# Designing a minibinder against the DNA/RNA-binding protein Alba

The target was the DNA/RNA-binding protein Alba from Nitrososphaerota.

Target sequence: MILELNLSQKHLQSKETKSSKSPEERDVIFVGTKPIMTYVSATLTQLSTRPTVTIKARGKRITQAVDVSQMIVKRMDSVGYVISDVRISSDSLTSQDGKQRNVSTMEIDISKE

Starting binder, the first baseline: NQEAKEEAINRLVIILLRMLIKEAIRRLRNGGSIKSIIRMARHIIGFIAYLVRMLRQAPPSDEEDAAYYARNNAAAEAAWEEEDQ

Here is the predicted structure of the unmutated complex.
């Protein structure tokens, strides 16, 4: 565990560390039904120990994910936090009534420059 | 409970202050201006105060939450329409 502190030494090669992880292994905050300040708090906490945190949301929760990310970046830009990537997709899901529905999905990455 | 909530808020405050102090030290070591560091500190302390206030409030109900986002979406749409004039 202590030897894993060498991961912080890779900050000089941030582009290389980005390519070493799959999307499913990223530190992810899923935006659900809780107040947005809960997600802001969780994201900031993860950013204190992680180089990149991903905010993910589907459907109407995408607006809240943008709100969370923008509050953090606008308030923490002087410390160096930026949106480093945004990924969007549309998934086909079977709803409770058996109908197929398309659901928009968004992932927003926040990193320190 | 209330005690756990306050400890979580205090932990977040400490995290943000540590982030601020780390960046302030980095700028001083790199010859950054004192005025820019003070401006950053004002912004971060303001953000901390805002977060503490919002986290201490009762969470909005689902109905209040939906109304908030509907109002904000309508305001953004109106602003876009003004720019198209």
């Amino acid at each position: 565990m202590i030897l894993e502190l060498n991961l912080s030494q890779k900050h000089l090669q941030s582009k290389e560390t980005k390519s070493s992880k799959s999307p499913e292994e990223r530190d992810v905050i899923f935006v659900g039904t809780k107040p947005i300040m809960t997600y802001v708090s969780a994201t900031l906490t993860q950013l204190s120990t992680r180089p990149t945190v991903t905010i993910k949301a589907r459907g109407k929760r995408i607006t809240q994910a943008v709100d969370v990310s923008q509050m953090i970046v606008k308030r923490m830009d002087s410390v160096g936090y930026v949106i480093s990537d945004v990924r969007i997709s549309s998934d086909s899901l079977t709803s409770q009534d058996g109908k197929q529905r398309n659901v928009s999905t968004m992932e927003i990455d926040i990193s320190k420059e | 409970n209330q005690e756990a909530k306050e400890e979580a808020i205090n932990r977040l405050v400490i995290i943000l202050l540590r982030m601020l102090i780390k960046e302030a030290i980095r700028r001083l070591r790199n010859g950054g201006s004192i005025k820019s560091i003070i401006r950053m500190a004002r912004h971060i302390i303001g953000f901390i105060a805002y977060l503490v206030r919002m986290l201490r409030q009762a969470p909005p109900s689902d109905e209040e939450d939906a109304a908030y986002y509907a109002r904000n979406n309508a305001a953004a749409e109106a602003a876009w329409e003004e720019e198209d004039q």

Every structure and every binding verdict below was computed; none was measured in a laboratory.

## The first helix near Val79 and Lys112

The first mutant carried the swap glutamate 23 to alanine, and it scored below the baseline. Glu23 sat in the binder's first helix, where it rested against the target's Val79 and formed a salt bridge with the target's Lys112. Ala23 still touched Val79 but had no charge to offer Lys112. Nearby, the binder's Arg27 lost its hydrogen bond to the backbone of the target's Ser78, and Leu16 and Met40 each lost a contact. The missing salt bridge probably accounted for part of the predicted loss. The baseline stayed as it was.

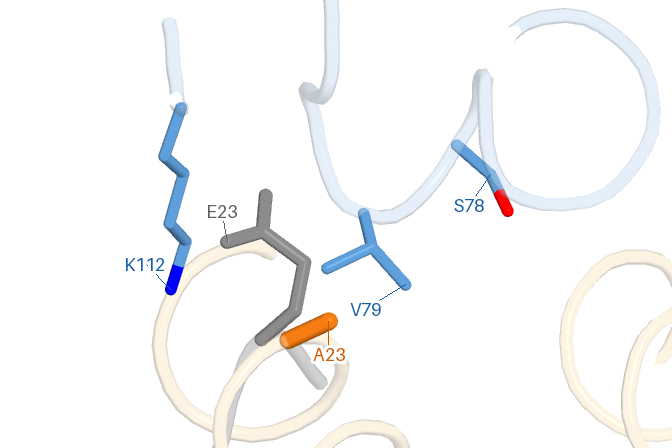
Glutamate 23 to alanine, with the old side chain in gray, the new one in orange and the target's Ser78, Val79 and Lys112 in blue. Throughout, dashed lines are the polar contacts of just the one model drawn; the description keeps to bonds found in a majority of the models.

## The second helix over Met37 and Leu44

Next came leucine 55 to arginine, a swap in the binder's second helix. It was predicted to be strongly deleterious. Leu55 had rested against the target's Met37, one nonpolar side chain on another. Arg55 kept no lasting contact with the target, and the whole binder shifted in the model. Leu16 and Phe47 both lost their contact with the target's Leu44, while Met19 exchanged Leu47 for Leu44. A likely reason is that a charged side chain was a poor partner for Met37. The baseline was unchanged.

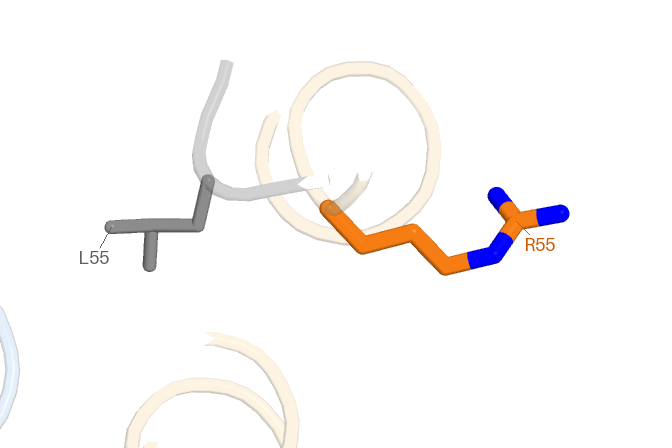
Leucine 55 to arginine, with the old binder laid onto the new pose; no target residue is close enough to be drawn.

The following mutant tested phenylalanine 47 to aspartate, also in the second helix. The modelled interface deteriorated badly, to the point that no trustworthy placement of the binder emerged. In the baseline, Phe47 had covered the target's Leu44, Met71, Arg75 and Met76. Aspartate is small and negatively charged, so it presumably could not replace an aromatic ring among those largely nonpolar neighbors, even with Arg75 close by. The baseline was kept.

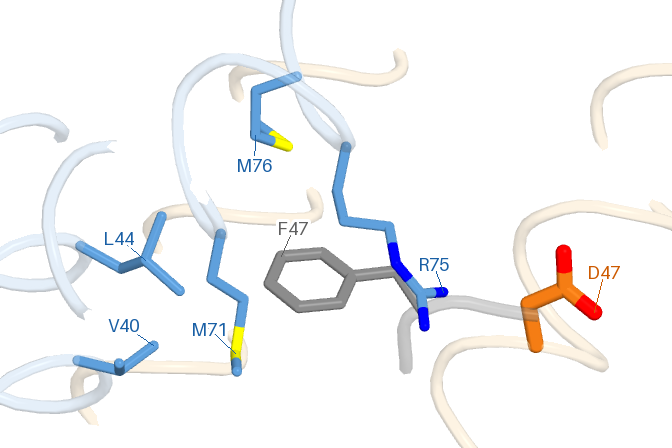
Phenylalanine 47 to aspartate, with the variant laid onto the earlier design's pose and the target's Val40, Leu44, Met71, Arg75 and Met76 drawn.

## The first helix again, then the loop

The glutamate 23 to aspartate mutant kept the negative charge on a shorter side chain. It scored far below the baseline, and the model could not place the binder with any confidence. Glu23 had both touched the target's Val79 and paired with its Lys112. Aspartate's shorter reach may have weakened that pairing, though this does not explain why it fared worse than alanine, which had no charge at all. The baseline did not change.

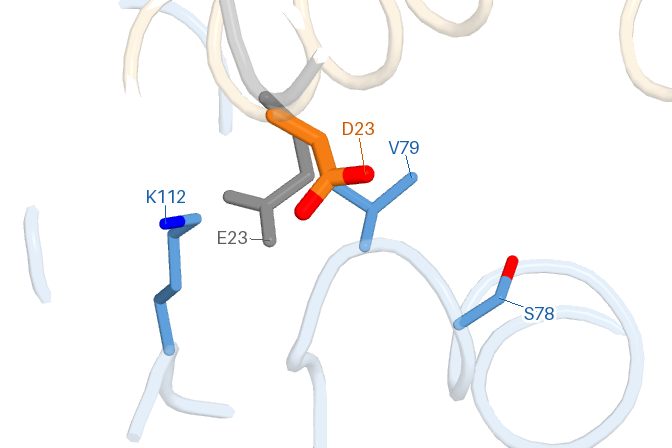
Glutamate 23 to aspartate, with the variant laid onto the earlier design's pose and the target's Ser78, Val79 and Lys112 drawn.

Proline 60 to lysine moved the work to the loop after the second helix. The mutant scored above the baseline and took its place. Pro60 had rested against the target's Pro35. Lys60 held no lasting contact with the target, and the binder settled into a somewhat different pose. The contacts therefore did not explain the predicted gain: one was given up, and nothing at this position replaced it.

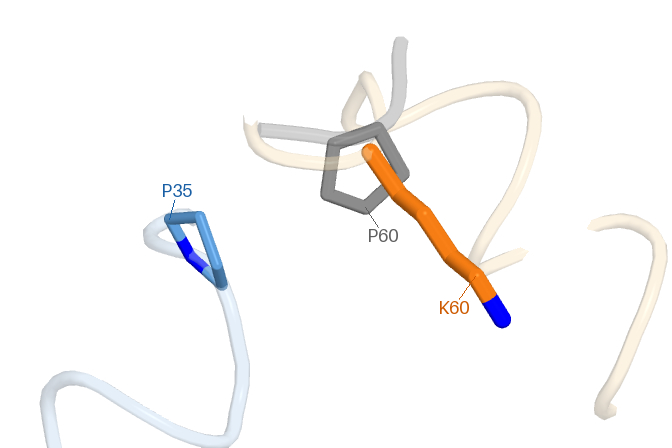
Proline 60 to lysine, with the target's Pro35 drawn.

## The first helix between Leu47 and Lys112

With Lys60 now in the baseline, the next mutant made the swap methionine 19 to leucine in the first helix. It was predicted to be neutral. Met19 had rested against the target's Leu47, Ser48 and Tyr81; Leu19 touched Val79 and Tyr81 instead. Elsewhere, Leu16 and Ile44 let go of the target's Met76, while Asn72 gained a hydrogen bond to Lys34 and the backbone of Asp84 gained one to Arg101. Both side chains are nonpolar and similar in size, which probably explains why so little changed in the verdict. The baseline stayed with methionine.

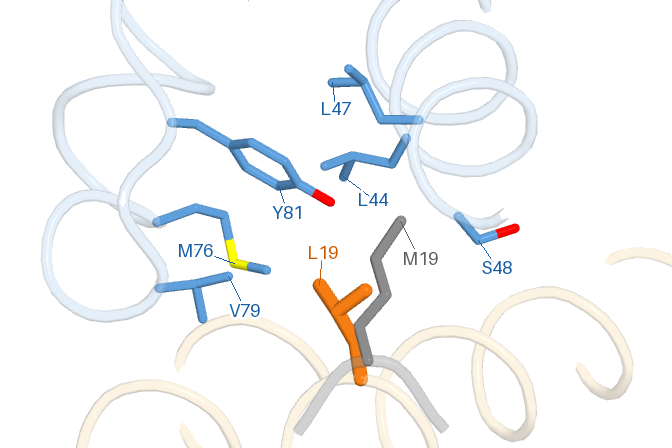
Methionine 19 to leucine, with the target's Leu44, Leu47, Ser48, Met76, Val79 and Tyr81 drawn.

Then glutamate 23 to tyrosine put a large aromatic side chain next to the target's Val79 and Lys112. The mutant scored far below the baseline, again with no dependable pose. Tyrosine could in principle have rested against Val79, but it carried no negative charge for Lys112. The loss of that charge was a plausible contributor, and the added bulk may have been another. The baseline held.

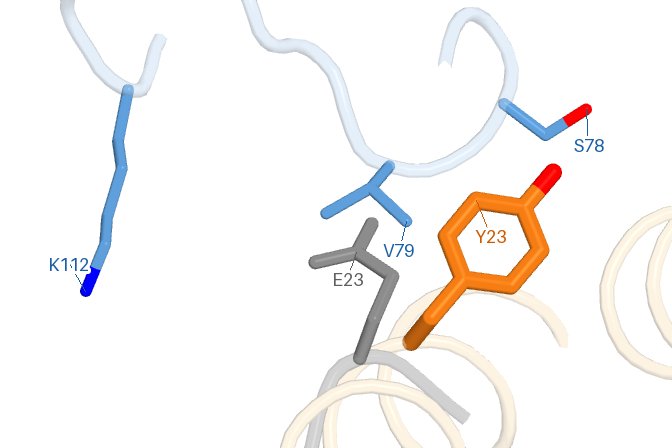
Glutamate 23 to tyrosine, with the target's Ser78, Val79 and Lys112 drawn.

Glutamate 23 to glycine removed the side chain altogether. The modelled interface deteriorated, though less severely than with tyrosine or aspartate. Gly23 kept no lasting contact with the target, so both the touch on Val79 and the salt bridge with Lys112 were gone. Some contacts were rearranged: the binder's Arg27 lost its hydrogen bond to the backbone of Ser78, while its neighbor Arg26 gained one to the backbone of Val79. These gains evidently did not make up for the loss in the prediction. The baseline was retained.

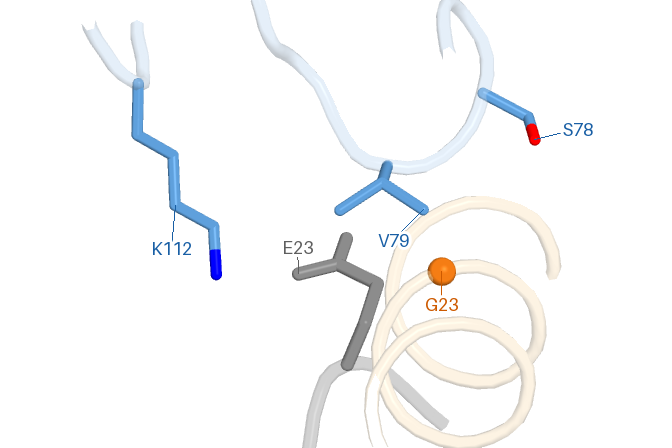
Glutamate 23 to glycine, with the target's Ser78, Val79 and Lys112 drawn.

## The second and third helices across the target's helical face

Phenylalanine 47 to alanine was a gentler test of the second helix than aspartate had been, since it added no charge. Even so, it was predicted to be strongly deleterious. Phe47 had covered the target's Leu44, Met71, Arg75 and Met76, and Ala47 reached only Arg75. The pose shifted, and Leu16, Met19 and Glu23 each lost a contact in the first helix. Since alanine failed without any charge, the lost size of the ring was probably important in its own right. The baseline remained in place.

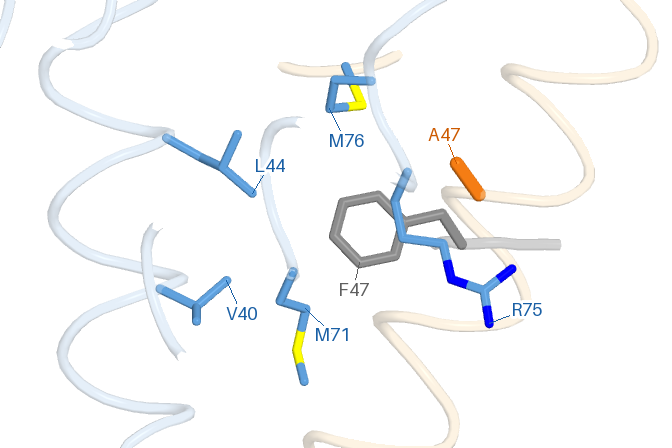
Phenylalanine 47 to alanine, with the target's Val40, Leu44, Met71, Arg75 and Met76 drawn.

In the third helix, tyrosine 69 to methionine came out level with the baseline. Tyr69 had no lasting contact with the target in that baseline, whereas Met69 rested against the target's Ile29 and Ala42. Nonpolar contact of this kind would normally be welcome, yet it brought no predicted benefit, and the contacts do not say why. Tyrosine stayed.

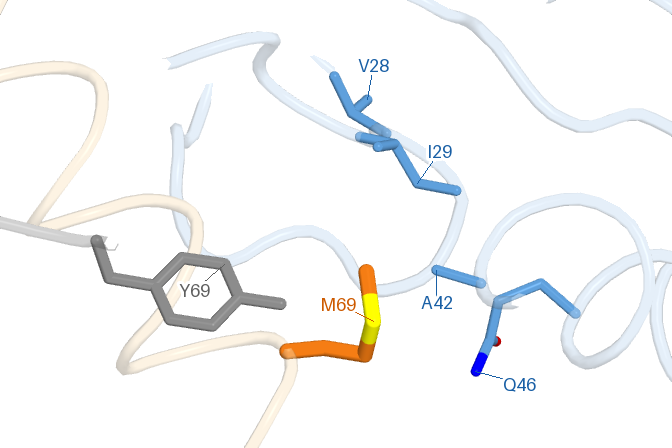
Tyrosine 69 to methionine, with the old binder laid onto the new pose and the target's Val28, Ile29, Ala42 and Gln46 drawn.

Leucine 51 to lysine returned to the second helix, and the mutant scored far below the baseline. Leu51 had rested against the target's Met37. Lys51 merely grazed Thr45, and the binder moved. In the first helix, Leu12 lost Ser41, Ile15 lost Thr45 and Leu16 lost Leu44. New contacts at Met19, Ala66 and Asn72 did not rescue the prediction. As with arginine at position 55, a charged side chain was probably unsuited to a place beside Met37. The baseline was unaltered.

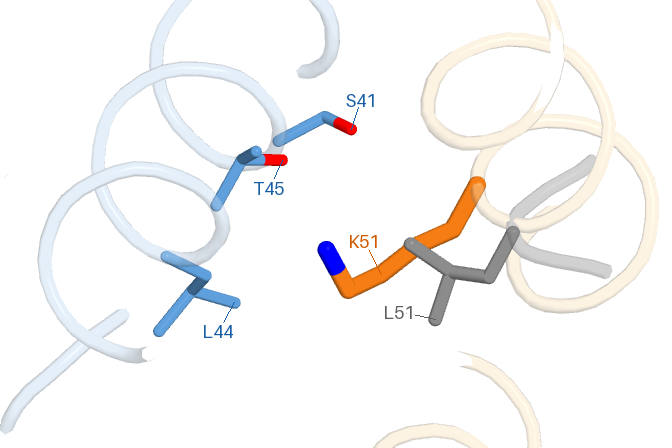
Leucine 51 to lysine, with the old binder laid onto the new pose and the target's Ser41, Leu44 and Thr45 drawn.

## The polar edges of the first two helices

Arginine 11 to lysine was a conservative swap in the first helix, and it was predicted to be neutral. Neither Arg11 nor Lys11 held a lasting contact with the target, although the pose shifted somewhat. Keeping the positive charge at a position that made no steady contact probably left little to gain or lose. The baseline kept its arginine.

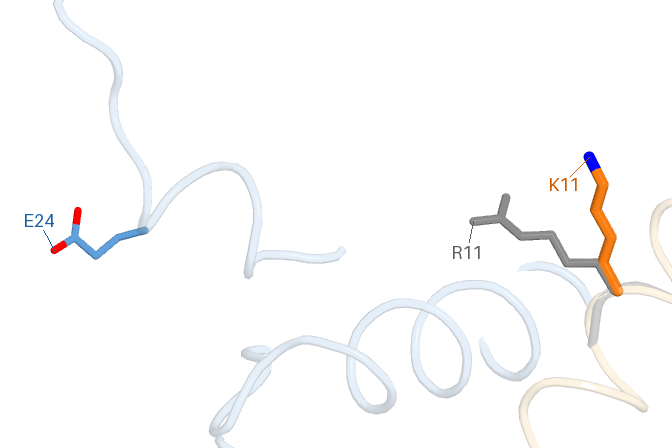
Arginine 11 to lysine, with the target's Glu24 drawn.

Histidine 43 to lysine followed, in the second helix. The modelled interface improved, and this mutant became the baseline. His43 had only brushed the target's Arg75. Lys43 rested against Arg75, made a hydrogen bond to the backbone of Lys74 and formed a salt bridge with Asp77. The pairing of lysine's positive charge with Asp77's negative one was a likely source of the predicted gain.

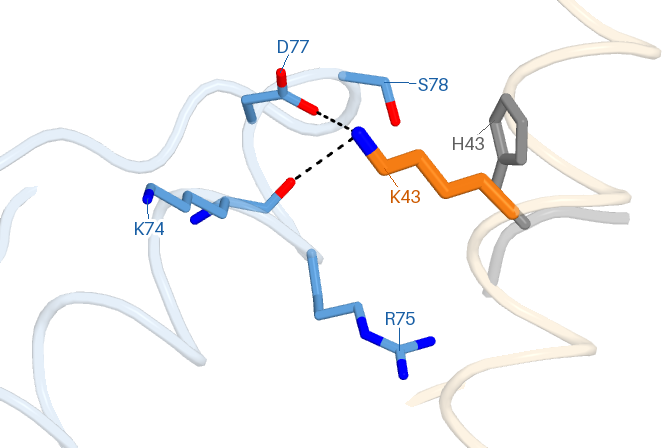
Histidine 43 to lysine, with the target's Lys74, Arg75, Asp77 and Ser78 drawn.

## The helical core and its border

Leucine 16 to arginine was tried in the first helix of the new baseline. It scored far below, and no reliable pose was found. Leu16 had rested against the target's Leu44 and Met76, both nonpolar. Arginine's charge was probably out of place there, and the target's Arg75, drawn close by, carries the same charge. The baseline stood.

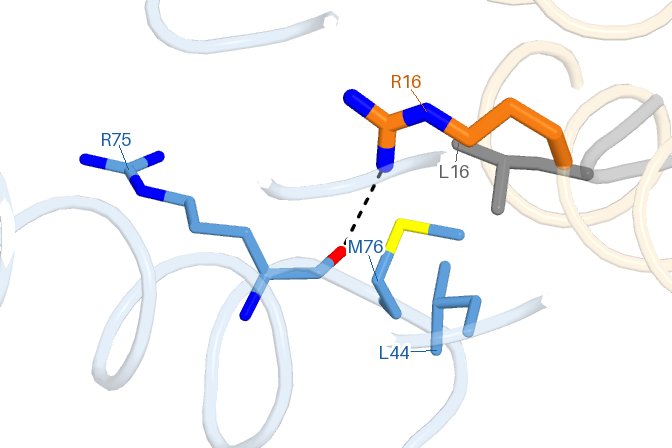
Leucine 16 to arginine, with the target's Leu44, Arg75 and Met76 drawn.

Glutamate 23 to tyrosine was then repeated, this time with Lys43 present. The swap was again predicted to be strongly deleterious, and again the binder could not be placed with confidence. Glu23 had kept its contact with the target's Val79 and its salt bridge with Lys112 in the new baseline. The improvement at position 43 did not make tyrosine tolerable here, which fits the idea that position 23 had its own requirement. The baseline was not replaced.

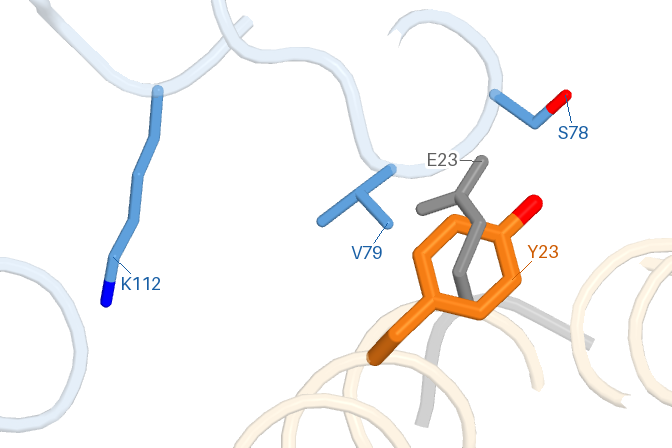
Glutamate 23 to tyrosine in the later baseline, with the target's Ser78, Val79 and Lys112 drawn.

Tyrosine 50 to asparagine tested the second helix once more, and the mutant fell far below the baseline. Tyr50 had rested against the target's Met37 and Met71. Asn50 just grazed Arg75. Phe47 also lost Met71, and Tyr69 lost Ile29, while Met19 gained Met76. A small polar side chain probably could not cover the two methionines as the aromatic ring had. The baseline was left standing.

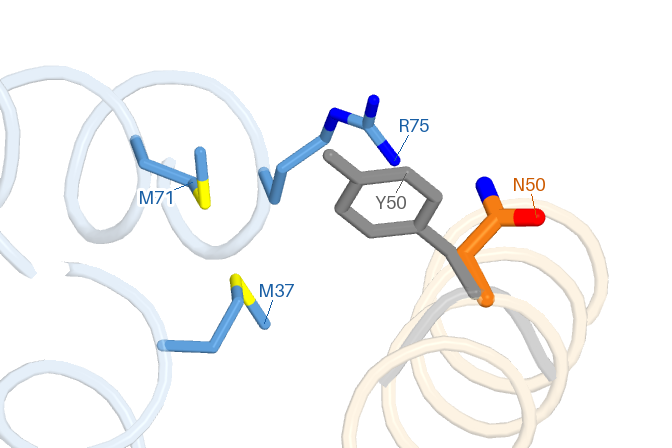
Tyrosine 50 to asparagine, with the target's Met37, Met71 and Arg75 drawn.

## The finished complex

The best design overall was therefore the starting binder with two swaps, proline 60 to lysine and histidine 43 to lysine. It scored far above the start, and its predicted interface was a confident one.

Final binder sequence: NQEAKEEAINRLVIILLRMLIKEAIRRLRNGGSIKSIIRMARKIIGFIAYLVRMLRQAPKSDEEDAAYYARNNAAAEAAWEEEDQ

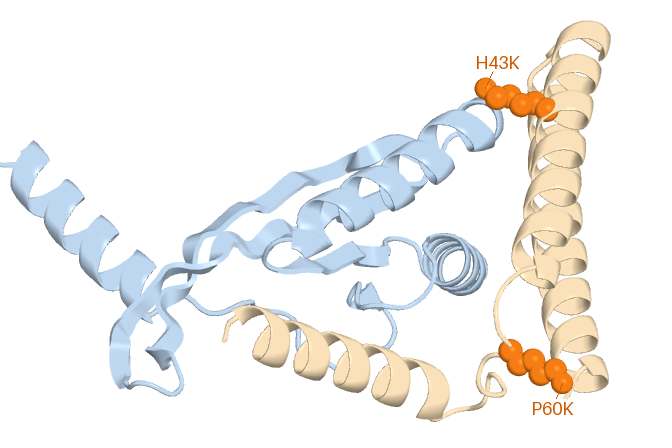
The whole final complex, with the target in pale blue, the binder in pale orange and the side chains that differ from the start as orange spheres.

## What this target wanted from a binder

The predictions favored a nonpolar center with well-matched charges around it. In the second helix, Phe47 and Tyr50 covered the target's Met71, with Phe47 also reaching Leu44 and Met76 and Tyr50 reaching Met37. Position 47 appeared to need a large aromatic side chain, since both alanine and aspartate failed badly. Position 50 probably needed something similar, though only asparagine was tried. Leucine was favored at positions 16, 51 and 55, where a positive charge was costly each time; other nonpolar side chains were not tested there. Position 19 was more forgiving and accepted methionine or leucine equally well.

At the border, the predictions favored side chains that answered the target's charges. Glu23 faced Lys112, and none of its replacements matched it: alanine and glycine were worse, aspartate and tyrosine far worse. Aspartate's result warned that a negative charge alone was not enough. Lys43 faced Asp77 and was predicted to be better than histidine. Lys60 also helped in the model, but for no reason visible in its contacts, so it offered a result rather than a rule. Swaps at positions 11 and 69 made little difference.

The third helix contributed much of the final modelled interface. Trp80 rested against the target's Phe30 and Val31, among others, Asn73 made hydrogen bonds to the target's backbone, and Glu83 and Asp84 formed salt bridges with Arg61 and Arg58. No swap tested these four residues, so their importance remained an expectation.

What the predictions advised against was clear enough: charged side chains facing Met37, Leu44 or Met76, small replacements for the aromatic residues of the second helix, and any loss of the glutamate opposite Lys112.